Designing a minibinder for a bacterial thioredoxin-like protein

The target is a bacterial protein with a thioredoxin-like fold.

Target sequence: MKIQVLGTGCAKCEKLAEHAHQAVERAGLTDAAVEKVKDLKEIMAFGVMKTPALAVDGEVKISGRVPEVEEIVDILKGIRQA

Starting binder, 75 residues: SRRQLRQIRSVIEAAPRTLRILPELEAELREAERNAGARGGRARVRQKRMNIIIMRRLYPNILEQLTEDIRAALQ

This is the structural model for those sequences.
């Protein structure tokens, strides 16, 4: 499971990365990796028009806001259960 | 804060590359248009046009985020 934080390193982008790391830890997902995607052409390729955004395995789940850690935990668990 | 200022500097230093992105996308569109007769050519043209539309929305959003970070750093 790859979690992508999309953004150019703005304050909100860094906050989202912190929340994503915390969500992975809280959900106990030892096989999940959080990576930052900062290249504008790569972000564009996700189809995102607002940053920060959160994607999981290439699928955008949230854009244009920083969700709380628990919201991300719920998203990640929902994917694992699918 | 110092972290916010380093981040702002990083965005500013990347600005020359950022300015080249739209011309690069336009060049990609022109190349796709030259090859539009090939298999999948119309779909590639549509995708290259969509990339320009996305970037035209994404780039102002990035600048807005930079503006917010600068404002926060000045408080």
């Amino acid at each position: 499971m790859k979690i992508q934080v999309l953004g150019t390193g703005c304050a909100k982008c860094e906050k989202l990365a912190e929340h994503a790391h915390q969500a992975v830890e809280r959900a106990g997902l030892t096989d999940a990796a959080v990576e930052k995607v900062k290249d504008l052409k790569e972000i564009m390729a996700f189809g995102v028009m607002k940053t920060p955004a959160l994607a999981v395995d290439g699928e955008v789940k949230i854009s244009g806001r920083v969700p709380e850690v628990e919201e991300i935990v719920d998203i990640l668990k929902g994917i694992r259960q699918a | 804060s110092r972290r916010q200022l380093r981040q702002i500097r990083s965005v500013i230093e990347a600005a020359p590359r950022t300015l080249r992105i739209l011309p690069e996308l336009e060049a990609e569109l022109r190349e796709a248009e030259r090859n539009a007769g090939a298999r999948g050519g119309r779909a590639r043209v549509r995708q290259k046009r969509m990339n320009i539309i996305i970037m035209r929305r994404l780039y102002p959003n990035i600048l807005e985020q930079l503006t917010e970070d600068i404002r926060a750093a000045l408080q």

The target's site spans Thr8 to Glu14 and much of Lys38 to Pro52, mixing loops with helices. The binder meets it with two helices. All structures and outcomes here are computed predictions, untested by experiment. Each design is compared with the baseline, the best design so far, and only winning mutations carry forward. Mutated residues always belong to the binder, and their contacts to the target.

What do Leu58Phe and Gln65Leu do, given that Leu58 rests against Ile43, Met44 and Met49, and Gln65 against Cys10?

Prediction: The design scores far below the baseline, with no reliable placement on the target. The ring may crowd the methionines, or position 65 may need a polar tip.

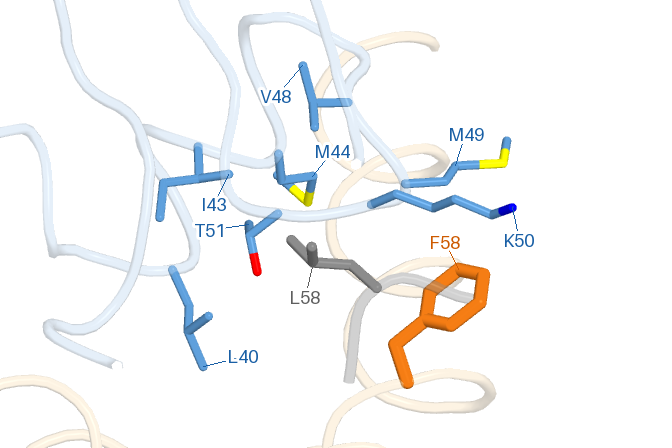
Leu58Phe near target Ile43, Met44 and Met49, with the old side chain gray, the new orange and the target blue. Here and below, any dashes link polar atoms that lie close in one sampled model; only those that persist from model to model count as bonds in the text.

What about Gln7His and Glu26Asp, where Gln7 grazes Gly9, Cys10, Ala11 and Glu14, and Glu26 has no lasting contact?

Prediction: This design outperforms in silico and becomes the baseline. His7 hydrogen-bonds to Thr8 and lies against Thr8, Gly9 and Cys10, while binder Thr18 loosens from Leu40. The ring plausibly suits this loop, though Asp26, still without a partner, could help indirectly.

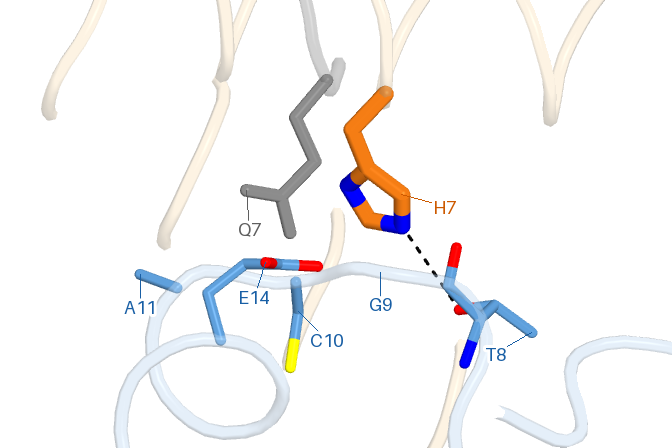
Gln7His beside target Thr8, Gly9 and Cys10.

How do Leu25Asn and Asp69Gly fare? Leu25 touches Met44, while Asp69 meets Cys10 and hydrogen-bonds to Ala11's backbone.

Prediction: They are predicted to destabilize the complex severely, leaving its arrangement uncertain. Asparagine is probably a poor partner for methionine, and glycine has no side chain to accept the hydrogen bond.

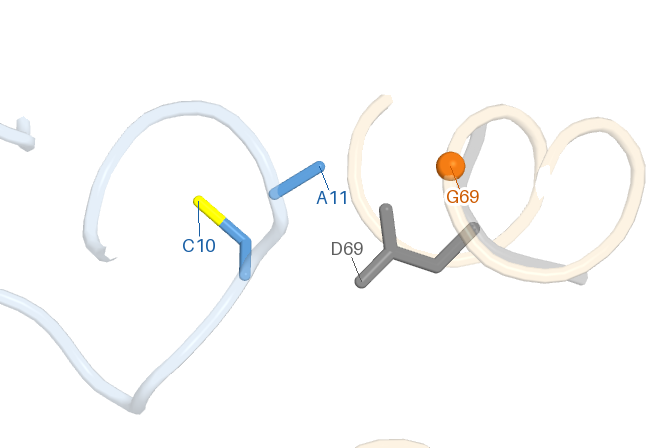
Asp69Gly beside target Cys10 and Ala11.

What follows from His7Arg, at the Thr8 loop, and Ala27Ile, which has no steady partner?

Prediction: The pair underperforms in silico. Arg7 leans on Ala11 and Glu14, Ile27 finds no partner, and binder Thr18 regains Leu40. Losing histidine's hold on the loop may be the cost.

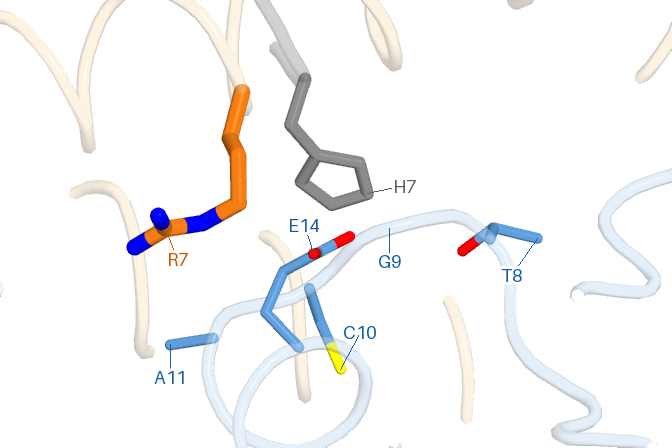
His7Arg near target Thr8, Ala11 and Glu14.

And His7Gln, at the same loop, with Leu63Ile, which lacks a stable target contact?

Prediction: The design falls far below the baseline and has no dependable pose. The starting binder docked with Gln7, so Leu63Ile may contribute, perhaps through the binder's own packing.

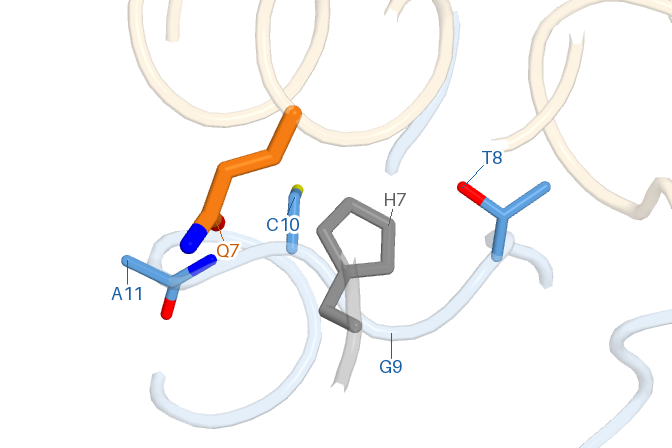
His7Gln beside target Thr8 to Ala11.

What happens with Leu58Lys, in the Ile43, Met44 and Met49 patch, and Asp69Asn, at Cys10 and Ala11?

Prediction: Binding is predicted to weaken sharply, and docking is uncertain. Lysine brings charge to a greasy patch, while asparagine may accept Ala11's backbone hydrogen bond less well than aspartate.

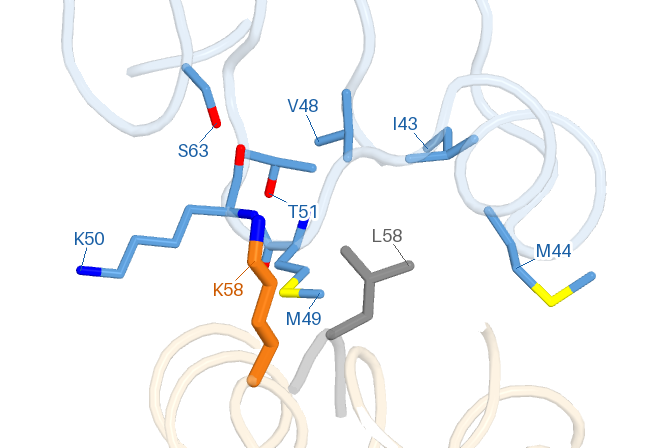
Leu58Lys near target Ile43, Met44 and Met49.

What of Ile54Trp and Ile62Glu, where Ile54 touches Met44, Gly47 and Met49, and Ile62 touches Thr8 and Leu40?

Prediction: They underperform badly in silico, with no clear pose. Tryptophan may be too bulky, and glutamate would put charge against Leu40.

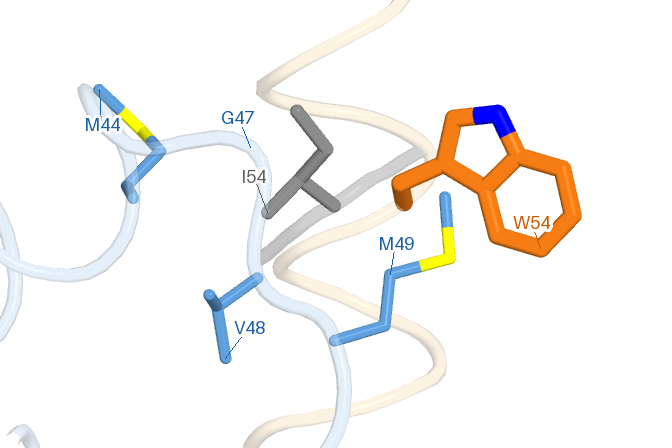
Ile54Trp near target Met44, Gly47 and Met49.

How does Leu58Phe, at the methionine patch, fare with Asn61Gln? Asn61 lies against Lys50 and hydrogen-bonds to Thr51, including its backbone.

Prediction: A large destabilization is predicted, with the binder's position unresolved. Besides possible crowding by the ring, the longer glutamine may overshoot Thr51.

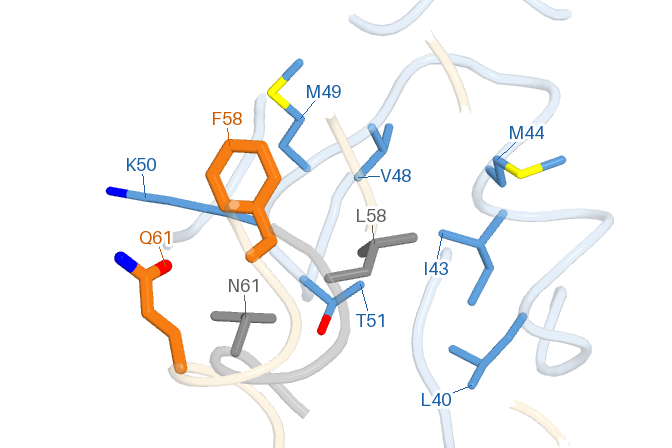
Leu58Phe and Asn61Gln near target Met44, Met49, Lys50 and Thr51.

What about His7Met, at the Thr8 loop, and Gln65Ser? In this baseline, Gln65 touches Cys10 and hydrogen-bonds to Thr51.

Prediction: The score lands far below the baseline, without a trustworthy pose. Methionine cannot reproduce histidine's hydrogen bond, and serine is probably too short to reach Thr51.

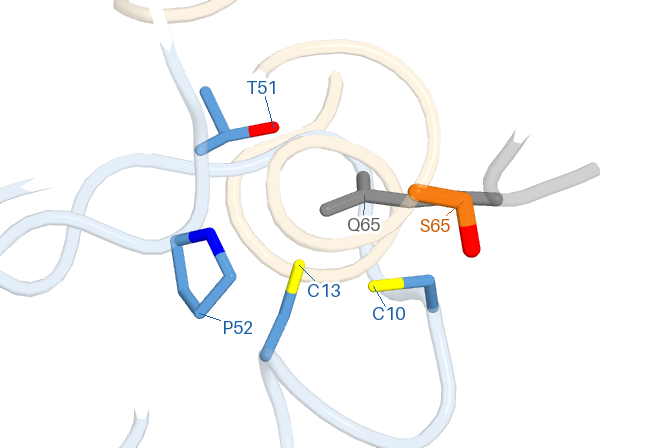
Gln65Ser near target Cys10 and Thr51.

What comes of Asn51Asp, against Met44, and Leu58Val, against Ile43, Met44 and Met49?

Prediction: They are predicted to weaken binding greatly. Asp51 only brushes Met44, and Val58 keeps just Met49. Binder Leu25 moves from Met44 to Lys41, and binder Arg17 trades its Asp39 salt bridge for Thr8's backbone. Leaving Met44 poorly covered probably matters.

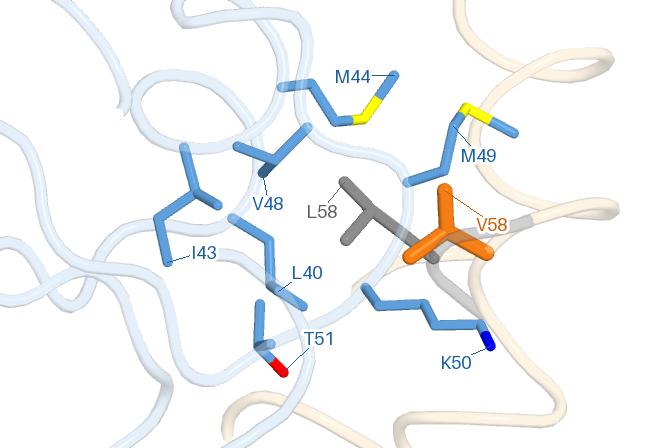
Leu58Val near target Ile43, Met44 and Met49.

How about Leu25Phe and Arg57Lys, whose original residues lie on Met44 and Met49 respectively?

Prediction: In silico the design underperforms heavily, and no firm pose emerges. Both mutations keep the general chemistry, so shape may matter beside these methionines.

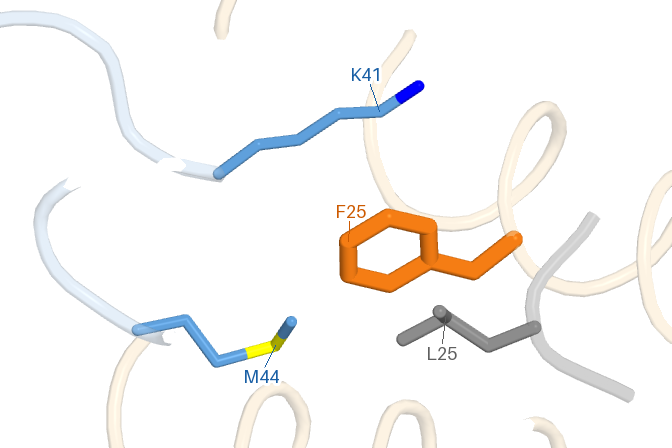
Leu25Phe beside target Lys41 and Met44.

What do Arg57Trp, at Met49, and Leu58Ser, at Ile43, Met44 and Met49, do together?

Prediction: The complex is predicted to be much less stable, its geometry unsettled. Serine likely leaves a hydrophobic gap that a neighboring tryptophan cannot fill.

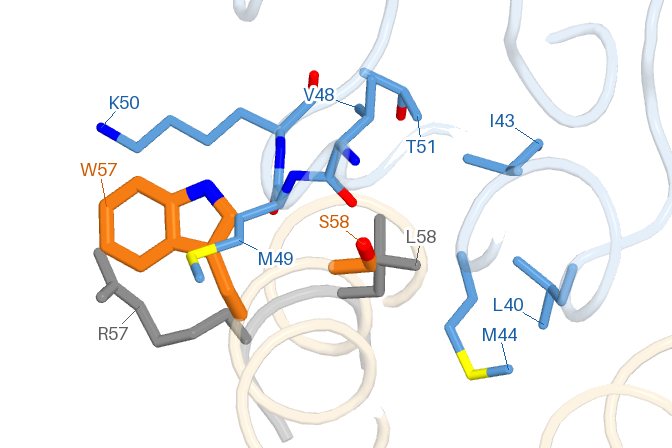
Arg57Trp and Leu58Ser near target Ile43, Met44 and Met49.

What happens when His7Arg, at the Thr8 loop, joins Arg17Glu, whose arginine forms a salt bridge with Asp39?

Prediction: The design scores below the baseline. Arg7 touches Gly9, Cys10 and Glu14 but not Thr8, Glu17 has no steady partner, and binder Thr18 regains Leu40. The missing Thr8 bond or repulsion from Asp39 could be responsible.

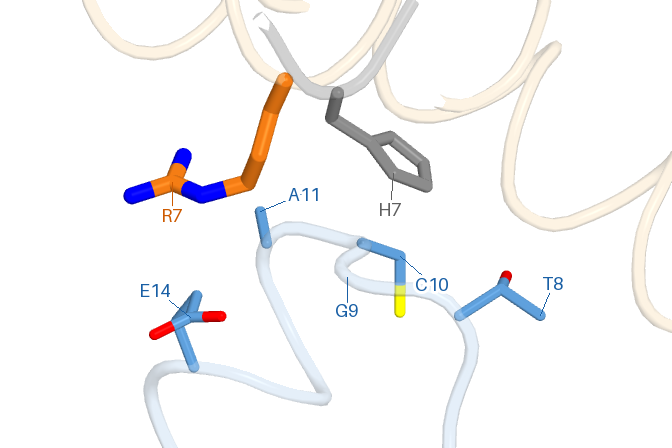
His7Arg near target Gly9, Cys10 and Glu14.

What about Pro16Ile and Thr18Ala, where Pro16 has no regular target contact and Thr18 just skims Leu40?

Prediction: They are predicted to strengthen binding greatly, and the design becomes the baseline. Ile16 stays off the target and Ala18 still skims Leu40, so their contacts do not explain it. Removing proline and adding helix-friendly alanine may let the first helix settle. Binder Ser10 now touches Gly9 and hydrogen-bonds to Thr8's backbone, His7 shifts to Cys10 and Ala11, and Arg17 loses its Asp39 salt bridge.

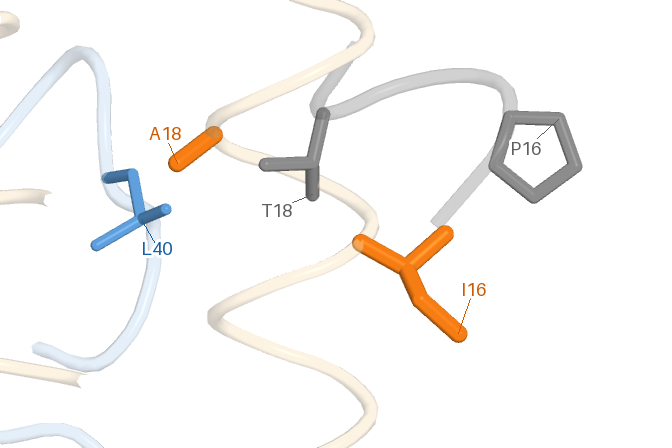
Pro16Ile and Thr18Ala with target Leu40.

How do Ile21Asp and Met55Gln fare? Ile21 rests on Leu40 and Lys41, and Met55 on Leu40 and Met44.

Prediction: The pair scores far below the new baseline. Asp21 loses contact, Gln55 only grazes Met44, and the binder shifts, pulling His7 off Cys10 and Ala11 and breaking Ser10's bond to Thr8. Polar side chains seem ill suited to this hydrophobic surface.

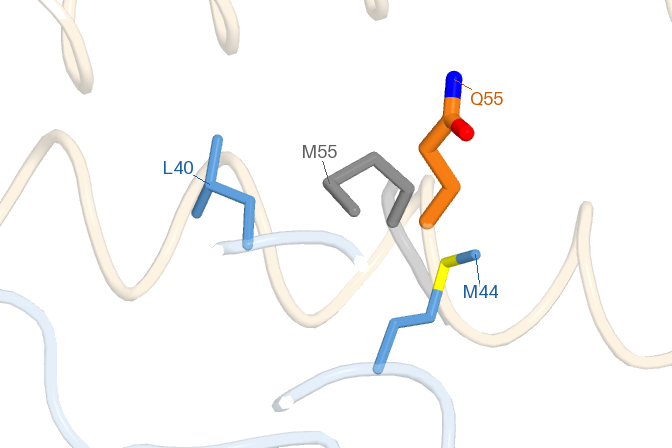
Met55Gln beside target Leu40 and Met44.

And Glu24Asn with Ile62Asp, where Glu24 forms a salt bridge with Lys41, and Ile62 touches Thr8 and Leu40?

Prediction: Much weaker binding is predicted, with no convincing placement. Asparagine cannot form the salt bridge, and aspartate, like glutamate earlier, probably mismatches Leu40.

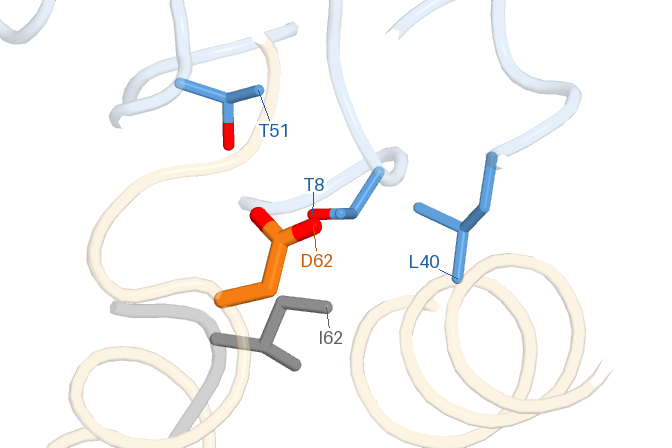
Ile62Asp near target Thr8 and Leu40.

What results from Ala14Thr and Leu58Phe, with Ala14 against Thr8, and Leu58 now against Ile43, Val48 and Met49?

Prediction: The design underperforms by a wide margin in silico. Phe58 adds Leu40 and Met44, and Thr14 meets Leu40, but the binder shifts. His7 leaves Cys10 and Ala11 for Thr8's backbone, and Ser10 loses its bond there. Extra bulk may gain local contact at the expense of overall fit.

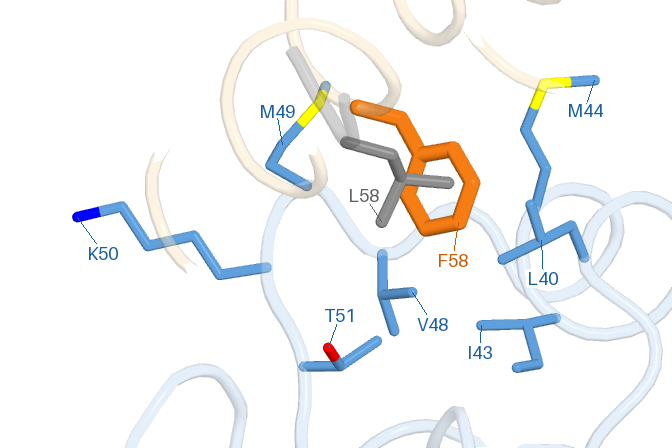
Leu58Phe near target Leu40, Ile43, Met44, Val48 and Met49.

What about His7Ile, at Cys10 and Ala11, and Met55Ile, at Leu40 and Met44?

Prediction: They are predicted to destabilize the complex markedly, and no reliable pose remains. Isoleucine, branched near the backbone, may mimic neither histidine's flat ring nor methionine's flexible reach.

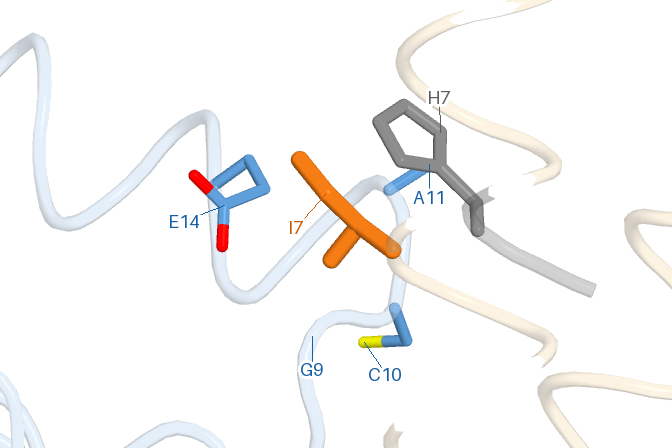
His7Ile beside target Cys10 and Ala11.

The best design overall carries Gln7His, Pro16Ile, Thr18Ala and Glu26Asp. It scores far above the start, and its interface is predicted with confidence.

Final sequence: SRRQLRHIRSVIEAAIRALRILPELDAELREAERNAGARGGRARVRQKRMNIIIMRRLYPNILEQLTEDIRAALQ

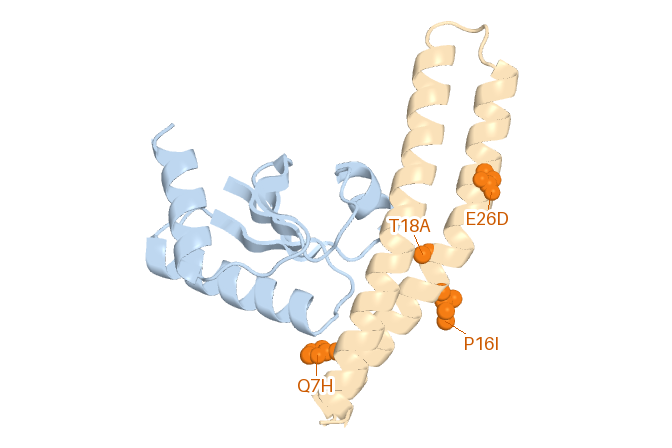
The final complex, target pale blue and binder pale orange, with side chains changed from the start as orange spheres.

What does this target want from a binder? Mutations came in pairs, so individual preferences are inferred. The predictions favor medium-sized hydrophobic side chains over the target's Leu40, Ile43, Met44 and Met49, supplied by binder Ile21, Leu25, Ile54, Met55, Leu58 and Ile62, with Asn51 and Arg57 alongside. Every design replacing Leu58 scores far lower.

Around that patch, they favor polar groups of the right reach: binder Asn61 and Gln65 at Thr51, Asp69 at Ala11's backbone, and Ser10 at Thr8's backbone, with His7 against Cys10 and Ala11. Binder Glu24 and Glu68 pair with Lys41 and Lys12, whereas the salt bridge to Asp39 appears dispensable. The predictions also favor a first helix with Ile16 and Ala18 in place of proline and threonine. They disfavor charges, large rings or shortened side chains in the hydrophobic patch, and changes to the hydrogen-bonding residues around it.